# Nanobody design against a Vagococcus DUF3224 domain-containing protein

Target sequence: MGKSLFKVNDWQEEFTIEEKIAHARAVYDIEGELTGKINVDYTILYLNYNKENSHQSSSVFEGFMIFDGEMNGRKGRFILRDKGSFIDNQYEAKVEVITGTGTGDFIGISGKGTYEPAEEGMLLNLMIN

Starting nanobody (both chains are numbered sequentially): QVQLQESGGGLVQPGGSLRLSCAASGRVLSINRMSWFRQAPGKEREFVATAGWSGSTTFYADSVQGRFTVSRDNAKNTVYLQMNSLKPEDTAVYYCAIEIILSPSYYREYWGQGTQVTVSS

Predicted structure:
Amino acid sequence: MGKSLFKVNDWQEEFTIEEKIAHARAVYDIEGELTGKINVDYTILYLNYNKENSHQSSSVFEGFMIFDGEMNGRKGRFILRDKGSFIDNQYEAKVEVITGTGTGDFIGISGKGTYEPAEEGMLLNLMIN
Amino acid sequence: QVQLQESGGGLVQPGGSLRLSCAASGRVLSINRMSWFRQAPGKEREFVATAGWSGSTTFYADSVQGRFTVSRDNAKNTVYLQMNSLKPEDTAVYYCAIEIILSPSYYREYWGQGTQVTVSS
């Protein structure tokens, strides 16, 4: 079970329903067991939206992370379903490899994992099958 | 490492104007909100204004609505606060704060050192 750290390289976000639903397009750089780039589109639902303090907001989100890079010498792409929430000051996020999306050395790849806040980004723990 | 530098504070008479600036430097990729807070002597720090991703996503405390204007220049990672019609009760240390995006809805918050604004006749 290996760890990877991902950090925002680019983030574009806008409300599609003001203060309720946002769409974000993001690029992460990832290092560690996985090394490369992740492109992701998110839909974010704000269960409440605090205009004065983002840490008092709560939300759920879903997205599809397109990983392009390398893992232990294997190279290619695969897609993770990314789902999470920030509720009561607790951040939870789960990912799952979407079966059939692997290319190159990732053909047939499957797995699931979680990620959590770290000092400089998000720490991903992904278990590949 | 992220650093914030406020400037533009000073002494002004009631009814006067000041413009505050706050520039962010260092690892400042993907800044969400850029905000102004203030703290008067003996009082809790309070929200003043925020600028979101674009200039049209601004929000103000009731006490400054119509008198203060927040704006940002994303190319310079700088937020501004134009303060007009200043009153003695606006006297405070003004702080800049920014949110660095880590993931959906999760941010790392950074604060400046503050700049003094004094409104006195």

All structures and binding outcomes here are computed predictions, and none has been measured.

## CDR3 and the target's aromatic patch

Q: Trial 1 is R33K+P104T+Y106I. Binder Arg33 (CDR1) hydrogen-bonds to the backbone of target Asn50 and Lys51. In CDR3, Pro104 packs against target Trp11, Tyr42, Ile44 and Phe61, and Tyr106 against target Phe86, Tyr91 and Pro117. Is this variant predicted to hold on more tightly?

A: Seemingly not; its grip loosens, so the start remains the running best. Ile106 keeps its partners, but Lys33 loses target Asn50 and Thr104 loses target Trp11. Proline may fit this greasy patch better than polar threonine.

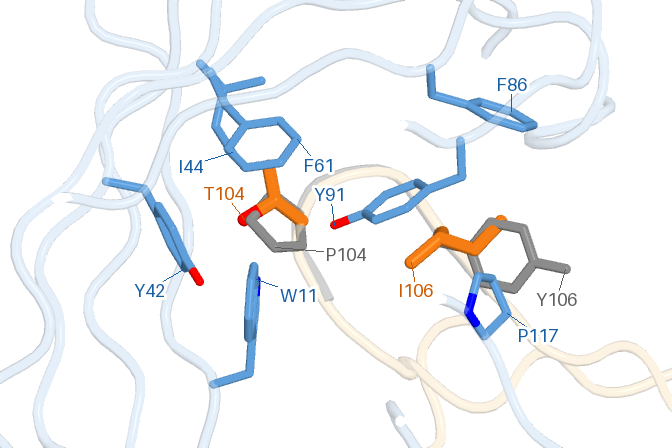
P104T and Y106I near target Trp11, Phe61 and Tyr91, with old side chains gray, new ones orange and target residues blue. The close-ups each come from a single predicted structure, whose polar contacts are dashed; the text goes by what most predictions agree on, which may be fewer bonds.

Q: Trial 2, R33G+L102Y, changes Arg33 and CDR3's Leu102, which grazes target Glu120, Gly121 and Met122. Should it be avoided?

A: Yes, predicted binding drops. Tyr102 rests against target Glu120 and Gly121, while Gly33 has no lasting contact. Either substitution could be responsible.

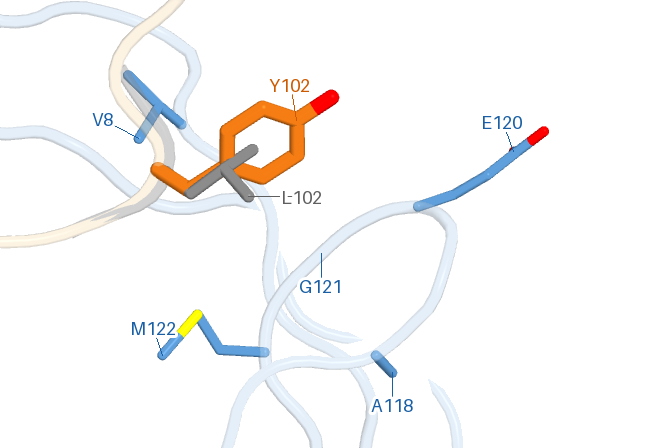
L102Y beside target Glu120, Gly121 and Met122.

Q: Trial 3 is L29T+S103R+S105Y+Y106P. Besides Tyr106, it changes CDR1's Leu29, which skims target Val8 and Asn9, and CDR3's Ser103 and Ser105, hydrogen-bonded to target Tyr91 and Ser59 respectively. Is it predicted to be deleterious?

A: Yes, severely, and no reliable complex emerges. Large side chains may not fit where the serines sit.

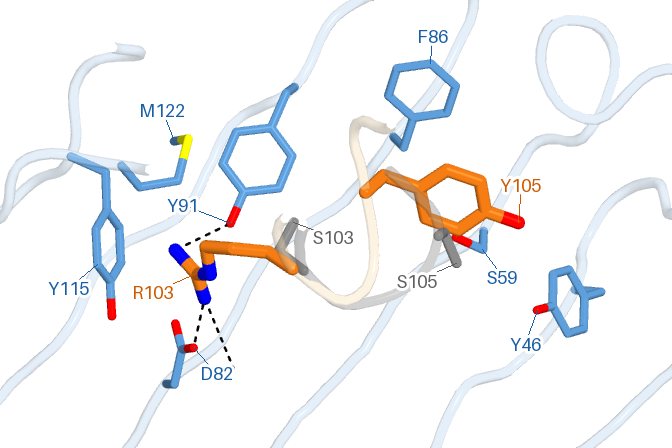
S103R and S105Y near target Ser59, Tyr91 and Met122.

Q: Trial 4, P104K+R108W, replaces the proline and CDR3's Arg108, which hydrogen-bonds to the backbone of target Ala118 and Glu119. What is the expected effect?

A: Binding is expected to diminish greatly, and the binder's placement becomes uncertain. Burying lysine's charge among aromatic rings is probably costly.

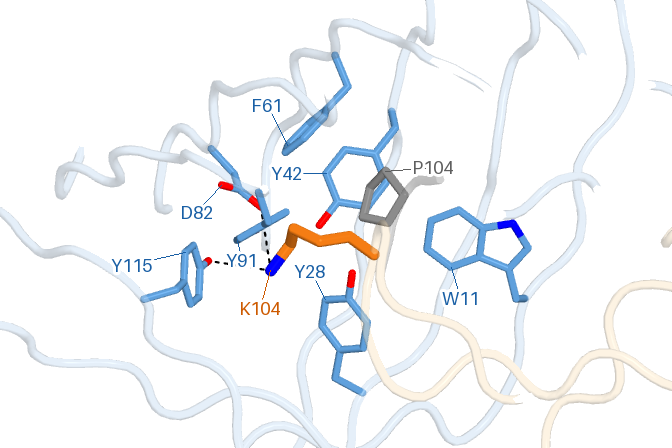
P104K among target Trp11, Tyr42 and Phe61.

Q: Trial 5, I101E+S105P, changes Ser105 and CDR3's Ile101, which lies against target Trp11. Does the modelled grip tighten?

A: Seemingly not; it loosens sharply, with no dependable binding position. Glutamate is a poor partner for a tryptophan ring, and proline could distort the loop.

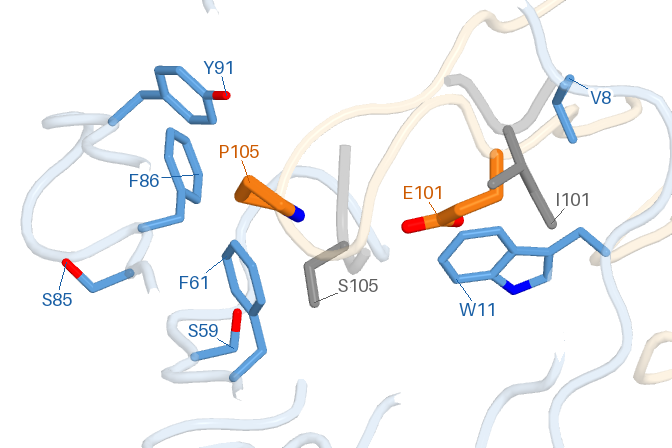
S105P and I101E near target Trp11, Ser59 and Phe61.

## Around target Glu13 and His55

Q: Trial 6 is L29R+W53K+Y107R+E109R. Besides Leu29, it changes CDR2's Trp53, packed against target Trp11, CDR3's Tyr107, resting on target Ser54, and Glu109, which has no steady partner. Should it be avoided?

A: No, it boosts predicted binding and becomes the running best. Arg29 forms a salt bridge with target Asp29, and Lys53 hydrogen-bonds to the backbone of target Trp11. Arg107 pairs with target Glu13 and bonds to Tyr46, Arg109 bonds to target Asn53, and both lean on target His55. Positive charge plausibly suits this acidic target, though no single substitution can take the credit.

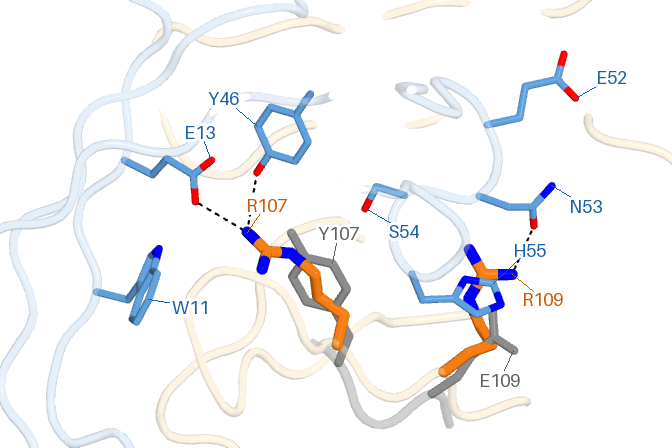
Y107R and E109R near target Glu13, Tyr46, Asn53 and His55.

Q: Trial 7 is R29I+R33I+F59L+I101L. Arg29 pairs with target Asp29, Arg33 now bonds to target Tyr49 and Lys51, CDR2's Phe59 lies on target Lys51 and Glu52, and Ile101 on target Trp11. Is it predicted to be deleterious?

A: Yes. Leu101 keeps its contact, but the salt bridge at 29, the hydrogen bonds at 33 and the Glu52 contact at 59 disappear. These losses may add up.

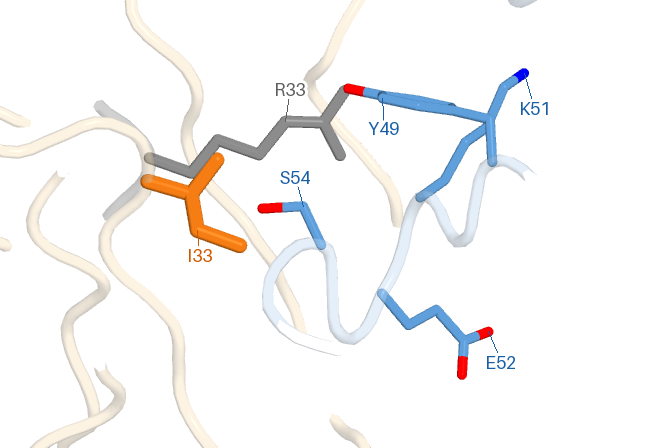
R33I near target Tyr49, Lys51 and Glu52.

Q: Trial 8, R33I+Y106F+R107S, changes Arg33, Tyr106 on the aromatic patch, and Arg107, the partner of target Glu13. How is binding expected to respond?

A: It is expected to fall steeply. Ile33 makes only glancing contact, Ser107 loses the salt bridge, and Phe106 trades target Phe86 for His55 and Gln56, suggesting that the loop shifts.

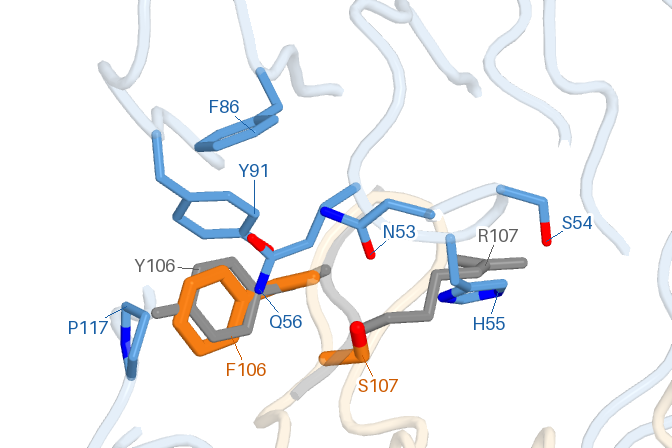
Y106F and R107S near target His55, Gln56 and Phe86.

Q: Trial 9, F59L+R107E+R109M, replaces Phe59 and both arginines lying against target His55. Is a tighter hold predicted?

A: Seemingly not; the hold is much looser. Leu59 keeps its partners, but Met109 loses the bond to target Asn53, and Glu107 bonds only to target Ser54. An acid where arginine met target Glu13 is probably unfavorable.

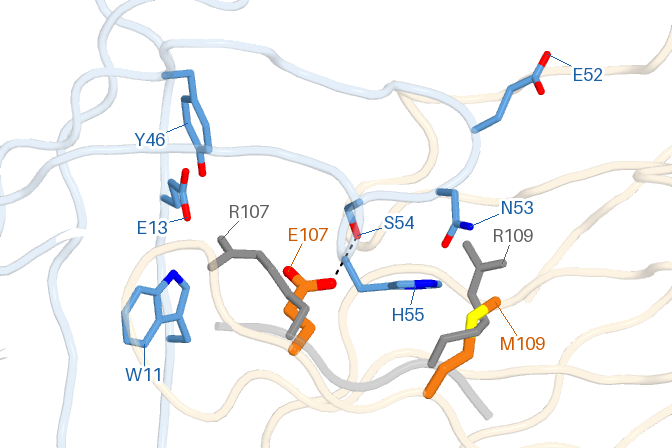
R107E and R109M near target Glu13, Asn53 and Ser54.

## CDR3 packing and the CDR1 flank

Q: Trial 10 is R27D+R29W+P104W+R108N. CDR1's Arg27 sits near the like-charged target Lys7, Arg29 pairs with target Asp29, Pro104 fills the aromatic patch, and Arg108 bonds to target backbone. Should it be avoided?

A: Yes, predicted binding plunges, and the complex cannot be modelled reliably. Tryptophan may be too bulky at 104, although the other substitutions cloud the cause.

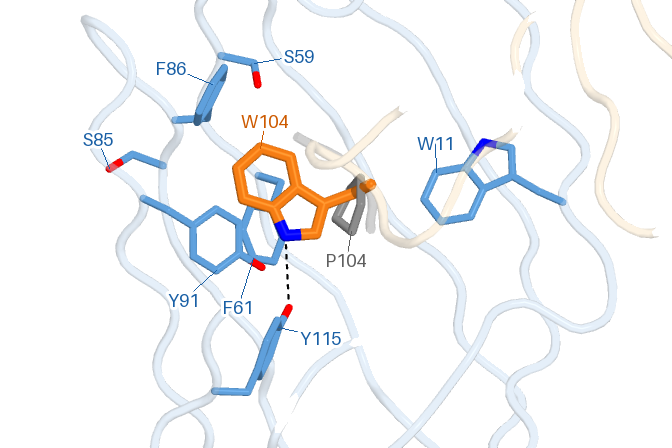
P104W near target Trp11, Phe61 and Tyr91.

Q: Trial 11 is R29T+E99A+S103T+R108I. Alongside Arg29 and Arg108, it changes CDR3's Glu99, hydrogen-bonded to target Ser54 and His55, and Ser103, which contacts target Tyr91 and Met122. Is it predicted to be deleterious?

A: Yes, strongly. Thr103 adds packing on target Tyr115, but Thr29 loses the salt bridge, and Ala99 and Ile108 lose their hydrogen bonds. The polar losses likely outweigh the gain.

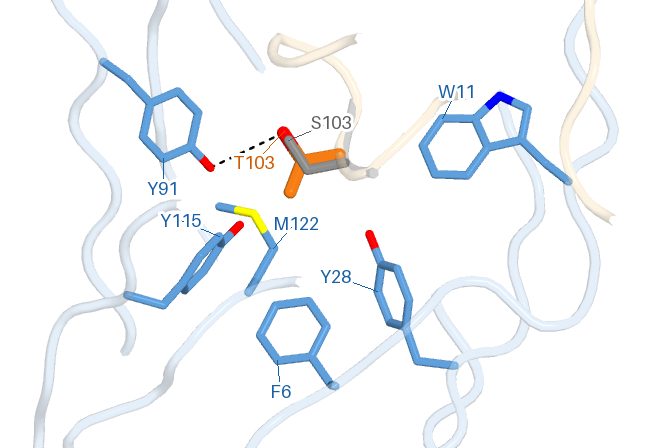
S103T near target Tyr91, Tyr115 and Met122.

Q: Trial 12, I101V+Y106H, shrinks Ile101, on target Trp11, and Tyr106, on target Phe86, Tyr91 and Pro117. What effect is expected?

A: It is expected to enhance binding, and it becomes the running best. Val101 stays on Trp11, His106 exchanges Phe86 for target Met122, and binder Asn32 gains contact with Trp11. Smaller side chains may let the loops settle, but the contacts offer no clear explanation.

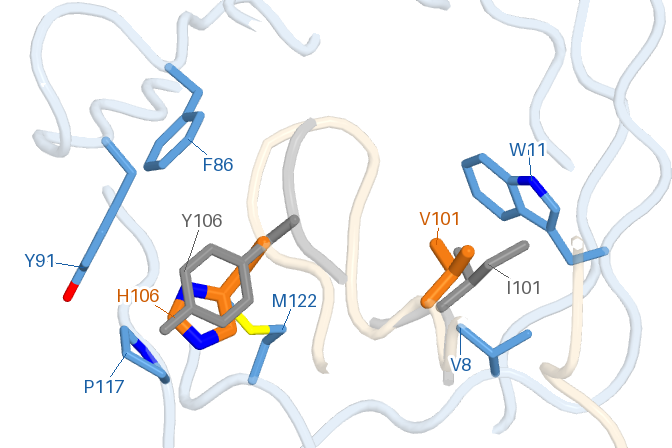
Y106H and I101V near target Trp11, Tyr91, Pro117 and Met122.

Q: Trial 13, N32Q+P104I, changes Pro104 in the aromatic patch and CDR1's Asn32, which touches target Trp11 and hydrogen-bonds to Glu13. Does the predicted grip tighten?

A: Seemingly not; it loosens greatly. Gln32 only brushes its partners, while Ile104 keeps all of proline's. Asparagine's length, proline's rigidity or both may matter.

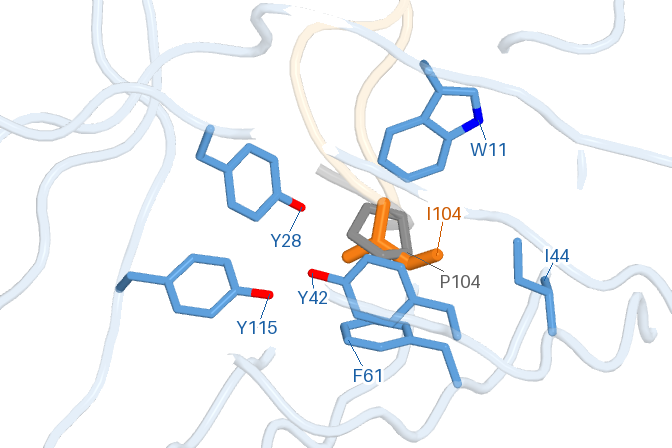
P104I among target Trp11, Tyr42, Ile44 and Phe61.

Q: Trial 14 is S30G+E99Y+S105D. CDR1's Ser30 touches target Val8, Glu99 bonds to target Ser54, and Ser105 now lies against target Phe61 and Phe86. Should it be avoided?

A: Yes, predicted binding drops sharply, leaving no trustworthy model of the complex. Aspartate's charge probably sits badly beside the phenylalanines.

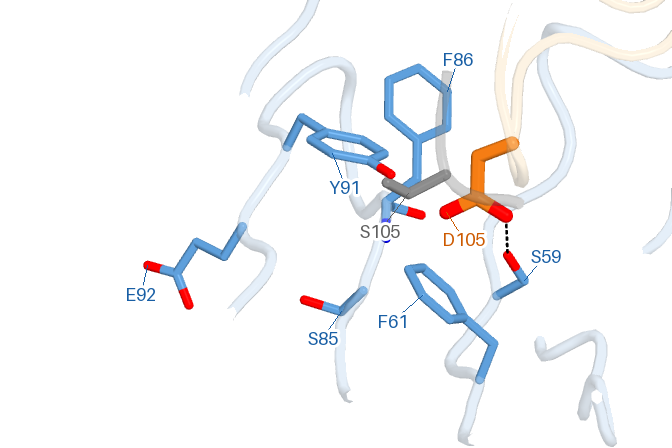
S105D near target Phe61 and Phe86.

Q: Trial 15 is N32M+S103T+R108W+R109F. Asn32 bonds to target Glu13, Ser103 touches target Tyr115 and Met122, Arg108 bonds to target Ala118 and Glu119, and Arg109 to target Glu52 and Asn53. Is it predicted to be deleterious?

A: Yes, markedly. Thr103 also reaches target Phe6, but Met32, Trp108 and Phe109 lose the hydrogen bonds. Hydrophobic bulk appears to be a poor replacement for them.

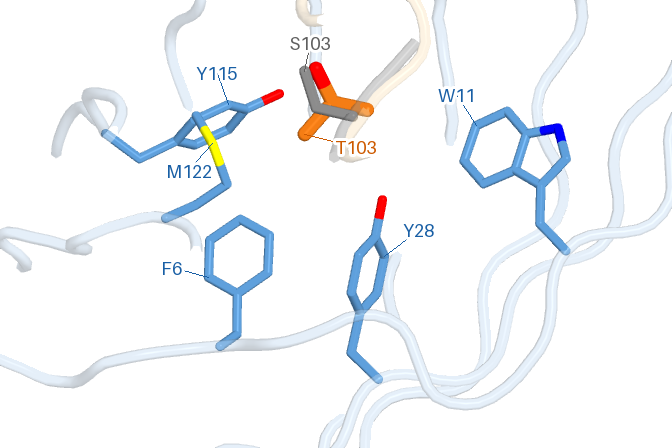
S103T near target Phe6, Tyr115 and Met122.

## Binder position 33 and CDR2

Q: Trial 16 is R33L+S54N+T58L. Arg33 now bonds only to target Tyr49. In CDR2, Ser54 bonds to target Glu14, and Thr58 has no lasting contact. What is the expected effect?

A: Binding is expected to improve, making this the running best. Leu33 only grazes the target, Asn54 keeps the Glu14 bond, Leu58 makes no steady contact, and binder Phe59 gains target Phe15. The cause is unclear, but Arg33 seems dispensable here.

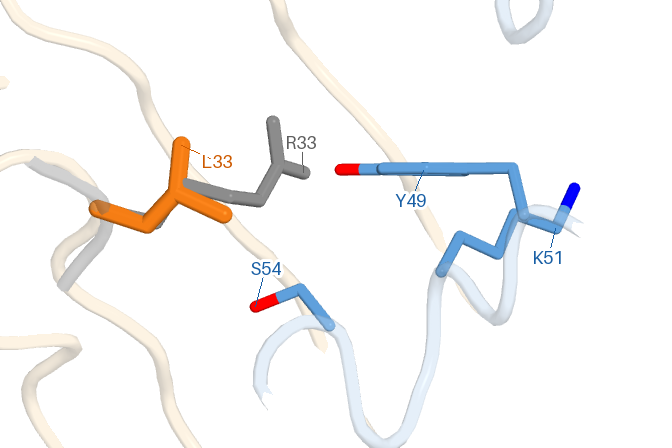
R33L near target Tyr49, Lys51 and Ser54.

Q: Trial 17 is L33F+N54A+S56V. Leu33 skims target Tyr49 and Ser54, Asn54 bonds to target Glu14, and CDR2's Ser56 brushes that glutamate. Is the variant predicted to hold on more tightly?

A: Seemingly not; its grip loosens. Phe33 packs against target Ser54, but Ala54 and Val56 lose touch with Glu14, which probably prefers polar partners.

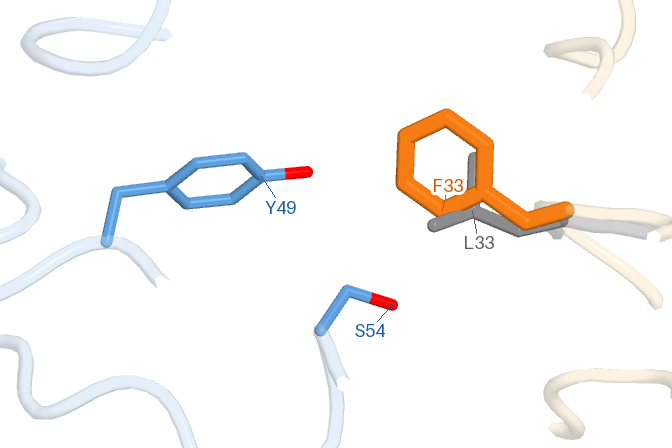
L33F near target Tyr49 and Ser54.

## What the target wants from a binder

The overall best is the trial 16 design, which carries L29R+R33L+W53K+S54N+T58L+I101V+Y106H+Y107R+E109R. Its interface is modelled with confidence, and its predicted binding is far better than the start's.

Final sequence: QVQLQESGGGLVQPGGSLRLSCAASGRVRSINLMSWFRQAPGKEREFVATAGKNGSTLFYADSVQGRFTVSRDNAKNTVYLQMNSLKPEDTAVYYCAIEIVLSPSHRRRYWGQGTQVTVSS

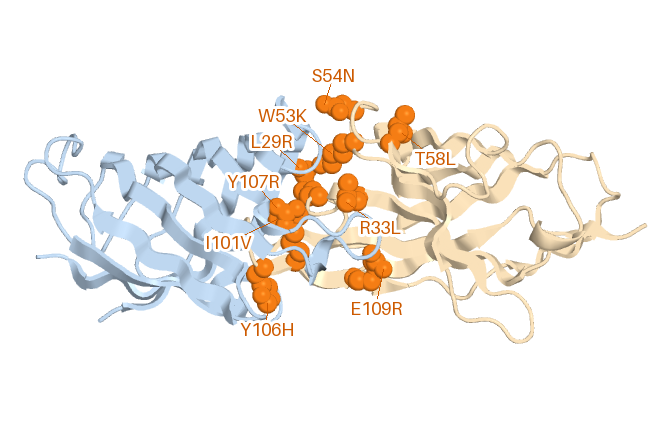
The final complex, with the target pale blue, the binder pale orange and side chains that differ from the start as orange spheres.

Every trial combines substitutions, so preferences at single positions are inferences. The predictions favor a compact CDR3 core: valine at 101 against target Trp11, proline at 104 among target Trp11, Tyr42, Ile44 and Phe61, small serines at 103 and 105, and histidine at 106 against target Tyr91, Pro117 and Met122.

Around that core, they favor polar partners. Binder Arg107 and Asn32 engage target Glu13, Asn54 meets target Glu14, and Glu99 bonds to target Ser54. Arg29 bonds to target Asn9, while Lys53, Arg108 and Arg109 donate hydrogen bonds to target backbone. Binder Phe59 adds packing against target Phe15 and Tyr49.

The predictions argue against replacing Pro104, putting bulk or charge at 103 to 105, placing an acid at 101 or 107, and trading the surrounding hydrogen bonds for hydrophobic side chains.